Designing a Minibinder for a DUF2442 Protein

Our target is a bacterial protein containing a DUF2442 domain. Its site combines helices, strands and loops, with hydrophobic side chains lying among charged ones.

Target sequence: MIKLLECDYKIGGVIHLTFSNGTKGEFDLNAYLKAHEGPLLEKLKDEAFADRCFIDAGALCWPHGLELSAKRLFELVHHKQAA

The starting minibinder, 94 residues long: NELSREERIRRRLARIQRQIEFLKSEGYKVKVTTVTVPNDPAVIAAAEEAALREAKKKATGPKYPPDFDPDNGIDIVVYQDKNGSVIIITIIIQ

Computed backbone of the complex, before any changes:
Amino acid sequence: MIKLLECDYKIGGVIHLTFSNGTKGEFDLNAYLKAHEGPLLEKLKDEAFADRCFIDAGALCWPHGLELSAKRLFELVHHKQAA
Amino acid sequence: NELSREERIRRRLARIQRQIEFLKSEGYKVKVTTVTVPNDPAVIAAAEEAALREAKKKATGPKYPPDFDPDNGIDIVVYQDKNGSVIIITIIIQ
């Protein structure tokens, strides 16, 4: 089962991710927020809040309880990069 | 570091509690339903299906947080308690 090991929020909303299988990827949070909706995601439009992301139990998390799974993020950064 | 199944469930429940508190503070109506069933695969599957069907029916109004679970937008948590019973928690954000 793939897990996230590290995240590094970069100014401008790109989060650098390190996965348990040794690969790395860049998650474009702003593009994700344009494609998805929800009140937990709406809070992330505030960059001062969005940059407080962290890894918990192999998932990308924020202080208000939002979590994005490593499997979903791996698919976003590795399988859709040709888009 | 591999976490035990029990610890993963505990952390997910704690995160869900923080989500519920945040959503309520933002004015959302949050419904939480808990059901206990015997540890029988057919009973568990029927209960999960019934919980999902009811959640979709209650979410026919505004469907606000698809981000509650990025894969389905409605959160159903299933775990076995220490007595061998199966707990199904359904969380619907309206």
């Amino acid at each position: 089962m793939i897990k996230l090991l590290e995240c590094d929020y970069k100014i401008g909303g790109v989060i650098h991710l390190t996965f348990s299988n040794g690969t790395k990827g860049e998650f474009d949070l702003n593009a994700y927020l344009k494609a998805h909706e929800g009140p937990l995601l709406e809070k992330l439009k505030d960059e001062a809040f969005a940059d407080r992301c962290f890894i918990d139990a192999g998932a990308l998390c924020w202080p208000h309880g939002l979590e994005l799974s490593a499997k979903r993020l791996f698919e976003l950064v590795h399988h859709k990069q040709a888009a | 570091n591999e976490l035990s199944r029990e610890e993963r469930i505990r952390r997910r429940l704690a995160r869900i509690q923080r989500q519920i508190e945040f959503l309520k503070s933002e004015g959302y109506k949050v419904k939480v339903t808990t059901v206990t069933v015997p540890n029988d695969p057919a009973v568990i599957a029927a209960a999960e299906e019934a919980a999902l069907r009811e959640a979709k029916k209650k979410a026919t109004g505004p469907k606000y947080p698809p981000d509650f679970d990025p894969d389905n937008g409605i959160d159903i948590v299933v775990y076995q308690d220490k007595n061998g019973s199966v707990i199904i928690i359904t969380i619907i954000i309206q």

Every structure and outcome we discuss is computed, and none is measured.

At the start, the binder's first helix makes most of the contacts. Arg11 and Arg15 face acidic target residues, while Gln19, Phe22 and Leu23 lie around the target's Pro39 and Leu40. Each round mutates the baseline, meaning the best binder so far.

Round 1. What is the expected affinity change for Arg15→Tyr?

Prediction: A decrease, so the baseline stays. Arg15 forms salt bridges with target Asp56 and Glu67 and rests against Cys61. Losing its charge may be costly in this setting, but the variant cannot be placed reliably on the target.

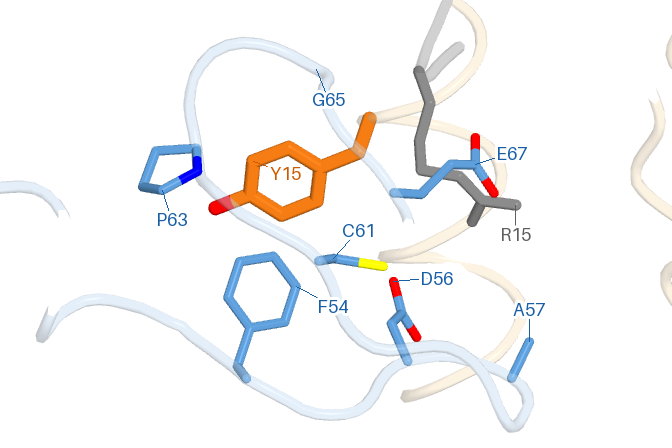
Arg15→Tyr near target Asp56, Cys61 and Glu67, with the old side chain gray, the new one orange and target residues blue. Only one of the repeated predictions is pictured each time, with dashes for its possible hydrogen bonds; the description keeps to bonds found in a majority of the models.

Round 2. True or false: Gln19→Glu + Tyr64→Val makes a weaker binder.

Prediction: True, and we discard it. Gln19 hydrogen-bonds to the backbone of target Gly65, while Tyr64, in the second strand, grazes the target's Glu37–Pro39 loop. No dependable pose emerges. An acid near target Glu67 could be unfavorable, though neither mutation is tested alone.

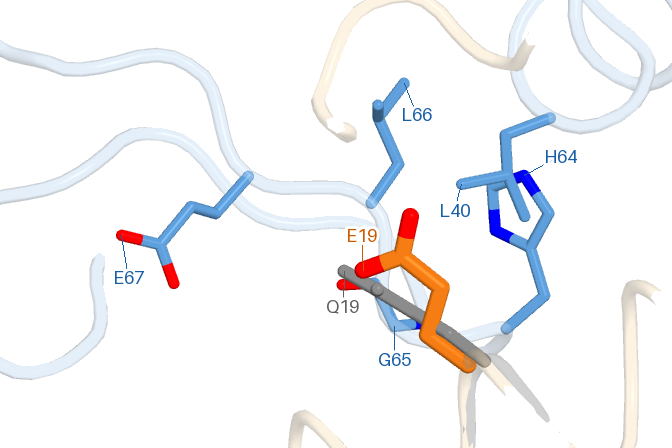
Gln19→Glu, overlaid on the earlier pose, near target Leu40, Gly65 and Glu67.

Round 3. Does Pro65→Asp, in your view, make the binder stick better?

Prediction: Yes, and it becomes the baseline. This second-strand position trades a faint touch on target Gly38 for one on His36, and binder Ile93 gains contact with target Pro39. Removing proline's backbone constraint may let the strand settle differently.

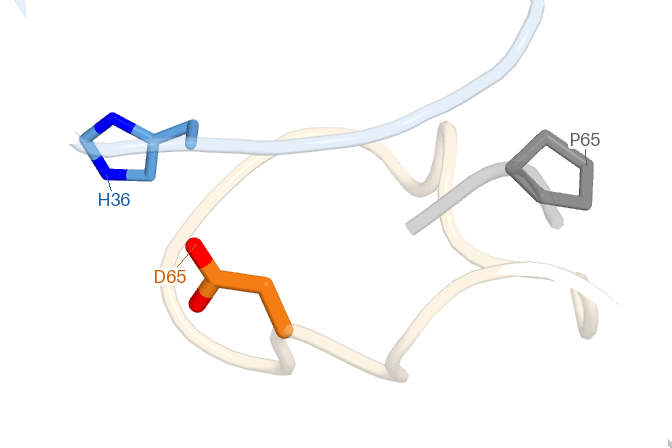
Pro65→Asp near target His36, with the old binder overlaid on the new pose.

Round 4. True or false: with Arg11→Asn + Phe22→Asn, the design no longer binds as well as the baseline.

Prediction: True, it binds far less well. Arg11 pairs with target Asp56, and Phe22 lies against target Leu40, Lys43 and His64. Asparagine supplies neither a charge nor a broad hydrophobic face, which may explain why no convincing complex forms.

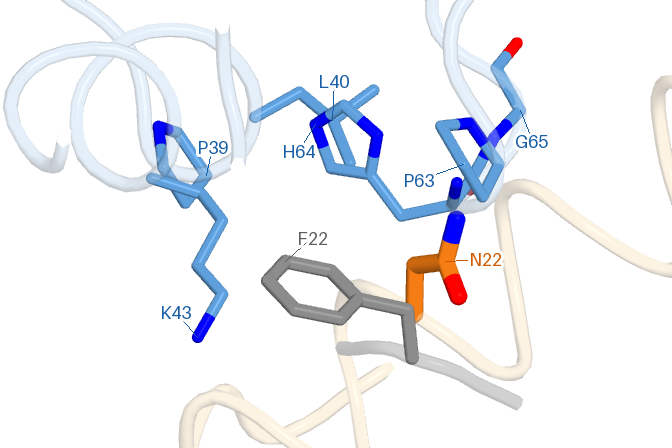
Phe22→Asn, overlaid on the earlier pose, near target Leu40, Lys43 and His64.

Round 5. Does binding get worse or better with Arg8→Val + Arg15→Leu + Phe68→Ile?

Prediction: Worse, most likely. Arg8, in the first helix, has no stable contact, but Arg15 pairs with target Glu67, and second-strand Phe68 meets target Tyr32, Leu68 and Arg72. The variant's placement is uncertain, and we cannot apportion blame.

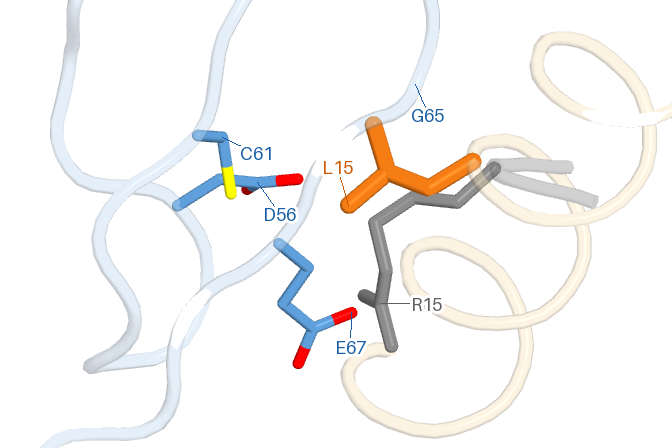
Arg15→Leu near target Asp56, Cys61 and Glu67.

Round 6. Would Arg15→Tyr + Phe22→Ile + Phe68→Asp strengthen the grip?

Prediction: No, it weakens it greatly. The salt bridge to target Glu67 and two aromatic rings disappear together, leaving no reliable pose. Aspartate is plausibly a poor neighbor for target Leu68.

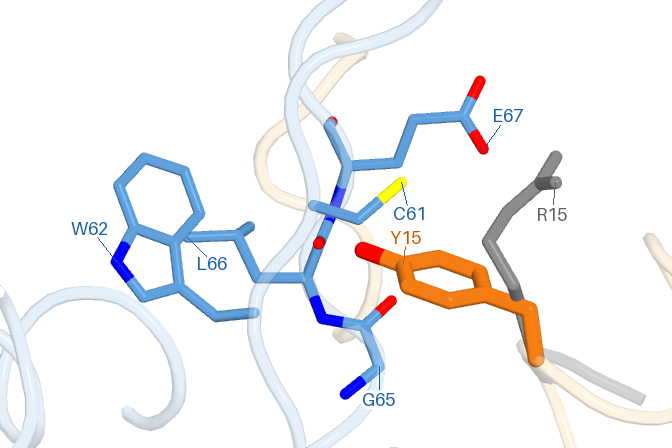
Arg15→Tyr, overlaid on the earlier pose, near target Cys61, Gly65 and Glu67.

Round 7. What affinity change do you expect from Glu2→Ile + Leu3→Ala + Phe22→Arg?

Prediction: A large decrease. In the binder's opening loop, Glu2 brushes target Lys3 and Leu3 leans on target Ala57. The new contacts are unresolved, but arginine at 22 would bring positive charge toward target Leu40 and Lys43, a likely mismatch.

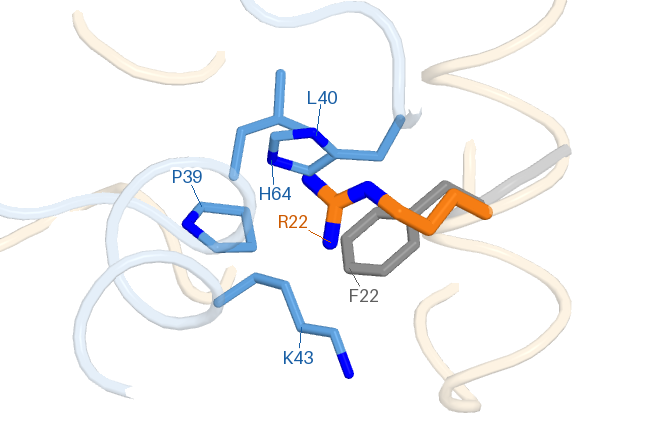
Phe22→Arg, overlaid on the earlier pose, near target Leu40, Lys43 and His64.

Round 8. True or false: Arg15→Pro makes a weaker binder.

Prediction: True, much weaker. Proline cannot keep the salt bridge to target Glu67 and, lacking a backbone amide hydrogen, probably distorts the first helix. No trustworthy pose remains.

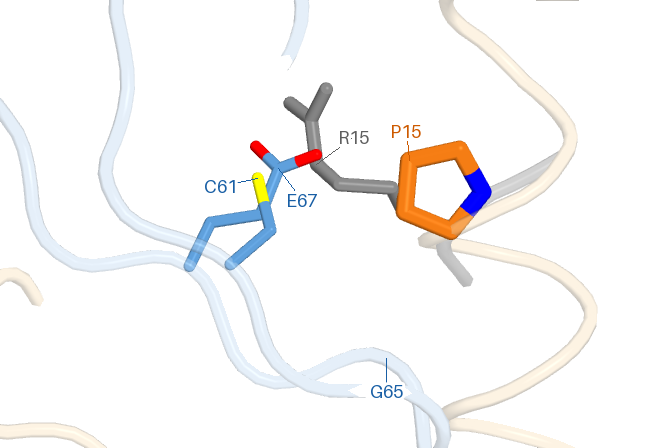
Arg15→Pro near target Cys61, Gly65 and Glu67.

Round 9. With Asp65 in the baseline, does Arg15→Tyr make the binder stick better?

Prediction: No, binding gets worse. The charge pairing with target Glu67 is lost, and we cannot tell where the ring would sit. The round 3 design remains our baseline.

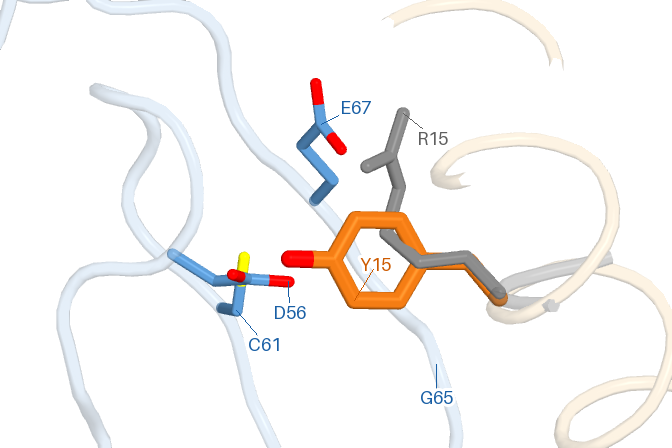
Arg15→Tyr, overlaid on the earlier pose, near target Asp56, Cys61 and Glu67.

Round 10. True or false: with Asp75→Ala, the design no longer binds as well as the baseline.

Prediction: False; it binds better, and we keep it. Neither side chain at this third-strand position holds a target contact, so the effect seems indirect. The pose shifts: Arg15 reaches target Gly65, the Pro66 backbone hydrogen-bonds to target Arg72, and Asp67 bonds to the backbone of target Ser69. Ile93 leaves target Pro39.

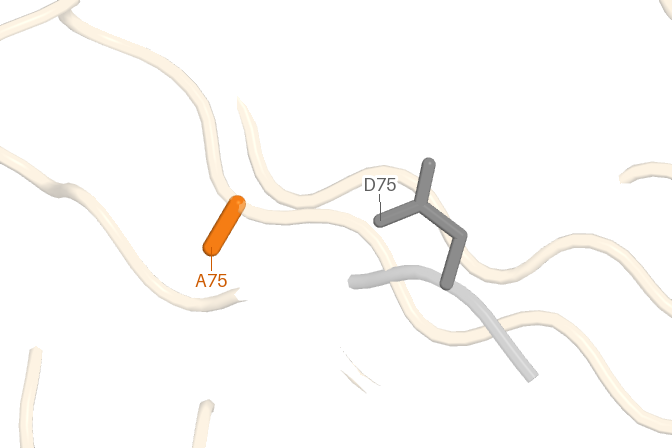
Asp75→Ala, with the old binder overlaid on the new pose and no target residue close enough to draw.

Round 11. Does binding get worse or better with Arg15→Tyr + Lys57→Glu?

Prediction: Better, most likely, and both mutations carry forward. Tyr15 replaces two salt bridges with a hydrogen bond to target Asp56 and lies across that residue, Cys61, Gly65 and Glu67. Binder position 57, in the second helix, has no steady contact either way, and Leu3 loses target Ala57. Perhaps the shifted pose now suits the ring, though Glu57 may contribute.

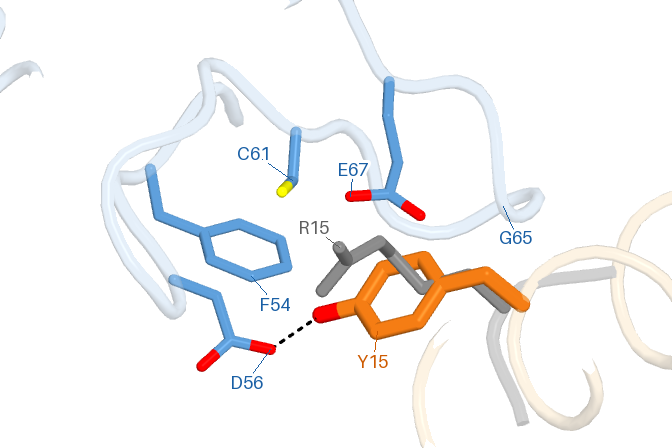
Arg15→Tyr near target Asp56, Cys61, Gly65 and Glu67.

Round 12. Would Ala45→Lys strengthen the grip?

Prediction: No, binding stays roughly where it was, and the baseline stands. This second-helix position engages the target neither before nor after. Binder Pro62 loses its packing against target Glu37, at little apparent cost.

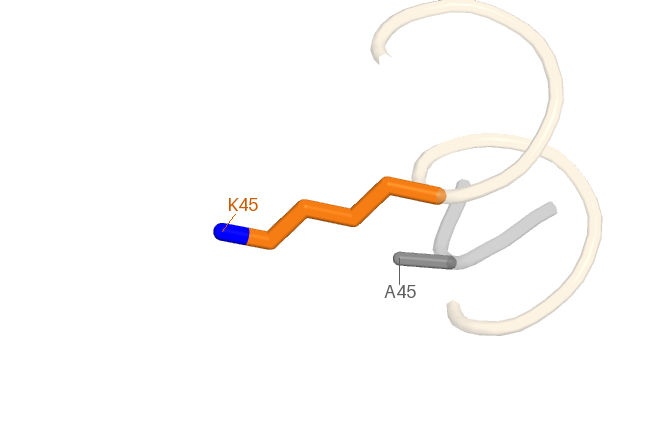
Ala45→Lys, with no target residue close enough to draw.

Round 13. What is the expected affinity change for Glu2→Asp + Tyr28→Val?

Prediction: A large decrease, so we keep neither. Asp2 preserves a salt bridge to target Lys3, but Val28, in a loop, loses tyrosine's contact with target Pro39, suggesting that valine is too short. Pro62 also leaves target Glu37. New contacts from Lys63 to target Glu37 and Asp67 to target Arg72 do not compensate.

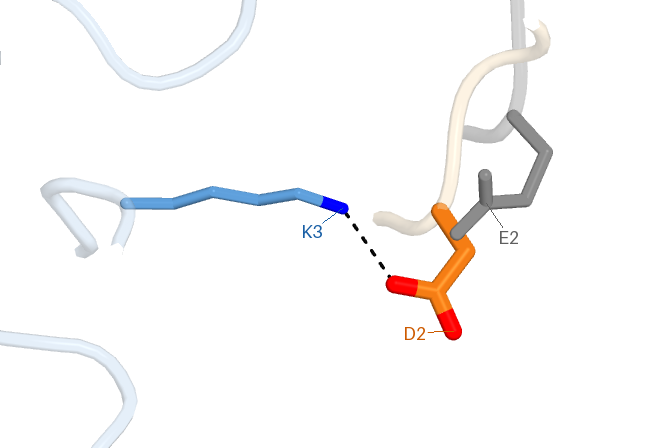
Glu2→Asp near target Lys3.

Round 14. True or false: Tyr28→Ile + Ile76→Lys + Ser85→Asn makes a weaker binder.

Prediction: False, it is stronger and becomes the baseline. Ile28 retains contact with target Pro39, third-strand Lys76 newly grazes target Glu67, and fourth-strand position 85 remains unengaged. Arg8, Lys63 and Asp67 gain contacts with target Met1, Glu37 and Arg72, respectively. No single mutation can claim the credit.

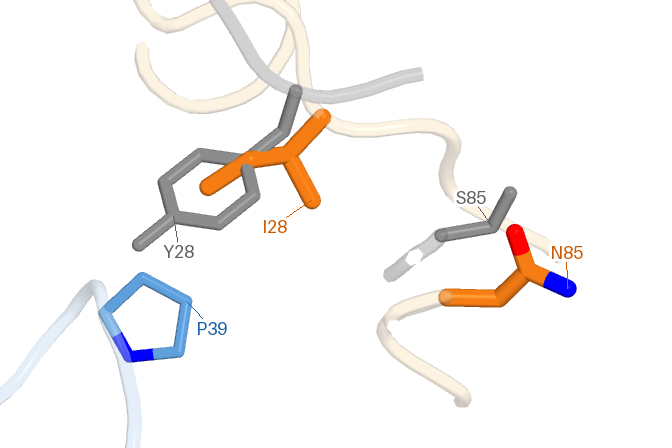
Tyr28→Ile + Ser85→Asn, shown with target Pro39.

Round 15. Does Tyr15→Arg make the binder stick better?

Prediction: No, binding gets worse, so tyrosine stays. Arginine restores salt bridges to target Asp56 and Glu67 and keeps much of the packing, while binder Asp67 loses target Arg72. This isolated reversal suggests that the ring and its hydrogen bond now fit better than a charge.

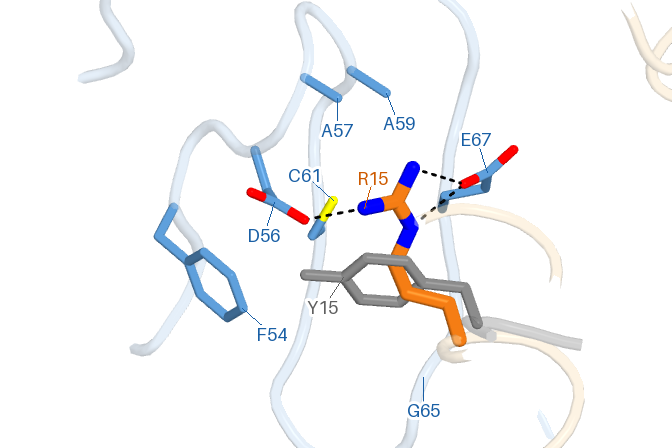
Tyr15→Arg near target Asp56, Cys61 and Glu67.

Round 16. True or false: with Asp65→Phe, the design no longer binds as well as the baseline.

Prediction: False; it binds better, and we adopt it. Asp65 hydrogen-bonds to target Tyr32 and touches His36. Phenylalanine keeps target His36 and reaches Leu40, Leu41 and Leu66. Covering these leucines probably outweighs losing both the hydrogen bond and binder Asp67's contact with target Arg72.

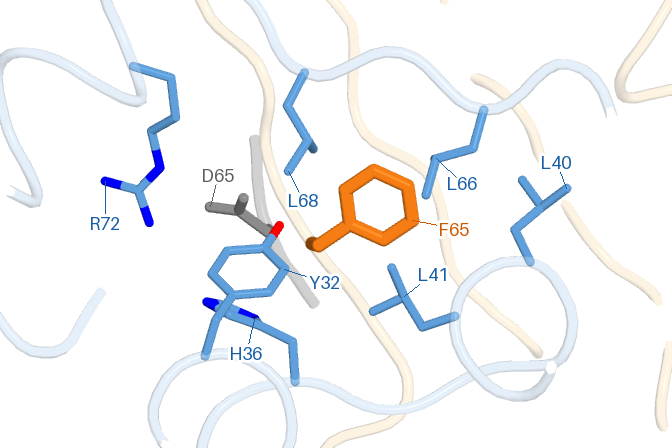
Asp65→Phe near target Tyr32, His36, Leu40, Leu41 and Leu66.

Round 17. Does binding get worse or better with Glu2→Trp + Ile28→Arg + Asp67→Ala?

Prediction: Much worse, most likely. Glu2 only skims target Lys3, but Ile28 covers target Pro39, and second-strand Asp67 hydrogen-bonds to both the side chain and backbone of target Ser69. Alanine's side chain cannot make those bonds, although three mutations and an uncertain pose leave the cause open.

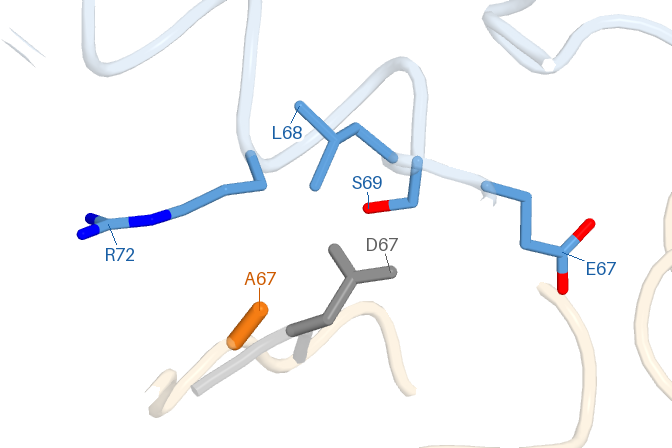
Asp67→Ala, overlaid on the earlier pose, near target Leu68 and Ser69.

Round 18. Would Asp69→Tyr strengthen the grip?

Prediction: No, it weakens it sharply. Asp69, in the second strand, sits against target Ser69 and Lys71. A small acid may suit that polar, positive spot better than a bulky ring, but there is no credible new pose to inspect.

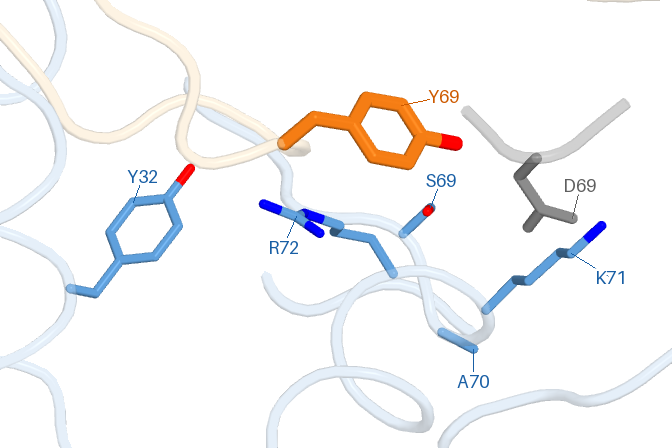
Asp69→Tyr, overlaid on the earlier pose, near target Ser69 and Lys71.

Round 19. What affinity change do you expect from Asp67→Tyr?

Prediction: A large decrease, so the baseline holds. Tyrosine touches target Glu67 and Ser69 but loses both hydrogen bonds to the serine, which probably anchor the strand. Arg8, Gln19 and Phe65 also lose target Met1, Leu66 and His36, respectively.

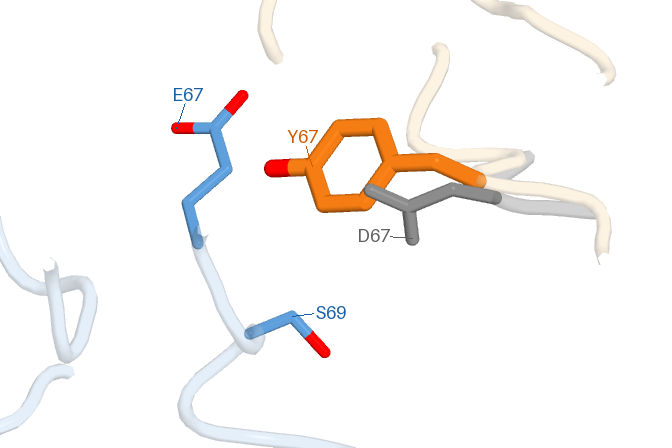
Asp67→Tyr near target Glu67 and Ser69, with the old binder overlaid on the new pose.

The best design comes from round 16. It has a confidently modelled interface and is predicted to bind far better than the start. Its net mutations are Arg15→Tyr + Tyr28→Ile + Lys57→Glu + Pro65→Phe + Asp75→Ala + Ile76→Lys + Ser85→Asn.

Final sequence: NELSREERIRRRLAYIQRQIEFLKSEGIKVKVTTVTVPNDPAVIAAAEEAALREAKEKATGPKYFPDFDPDNGIAKVVYQDKNGNVIIITIIIQ

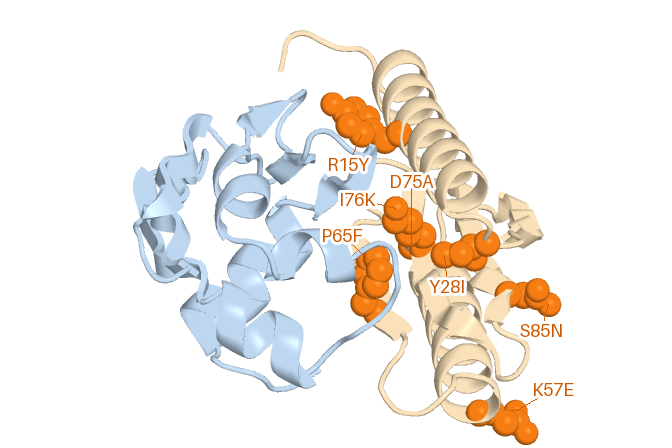
The final complex, with the target pale blue, the binder pale orange and side chains that differ from the start as orange spheres.

So what does this target want? The predictions favor hydrophobic cover around its Pro39 and nearby leucines, supplied by aromatic rings at binder positions 22 and 65, leucine at 23, and a side chain at 28 long enough to reach the proline. They also favor polar partners: Arg11 for target Asp56, Gln19 for the backbone of target Gly65, and aspartates at 67 and 69 beside target Ser69 and Lys71. Position 15 depends on context, with arginine favored in the early designs and tyrosine in the later ones, after Ala75 shifts the pose.

The predictions argue against proline at 15 and tyrosine at 67 or 69. Less certainly, because these mutations come in combinations, they discourage replacing Phe22 or shortening position 28 to valine.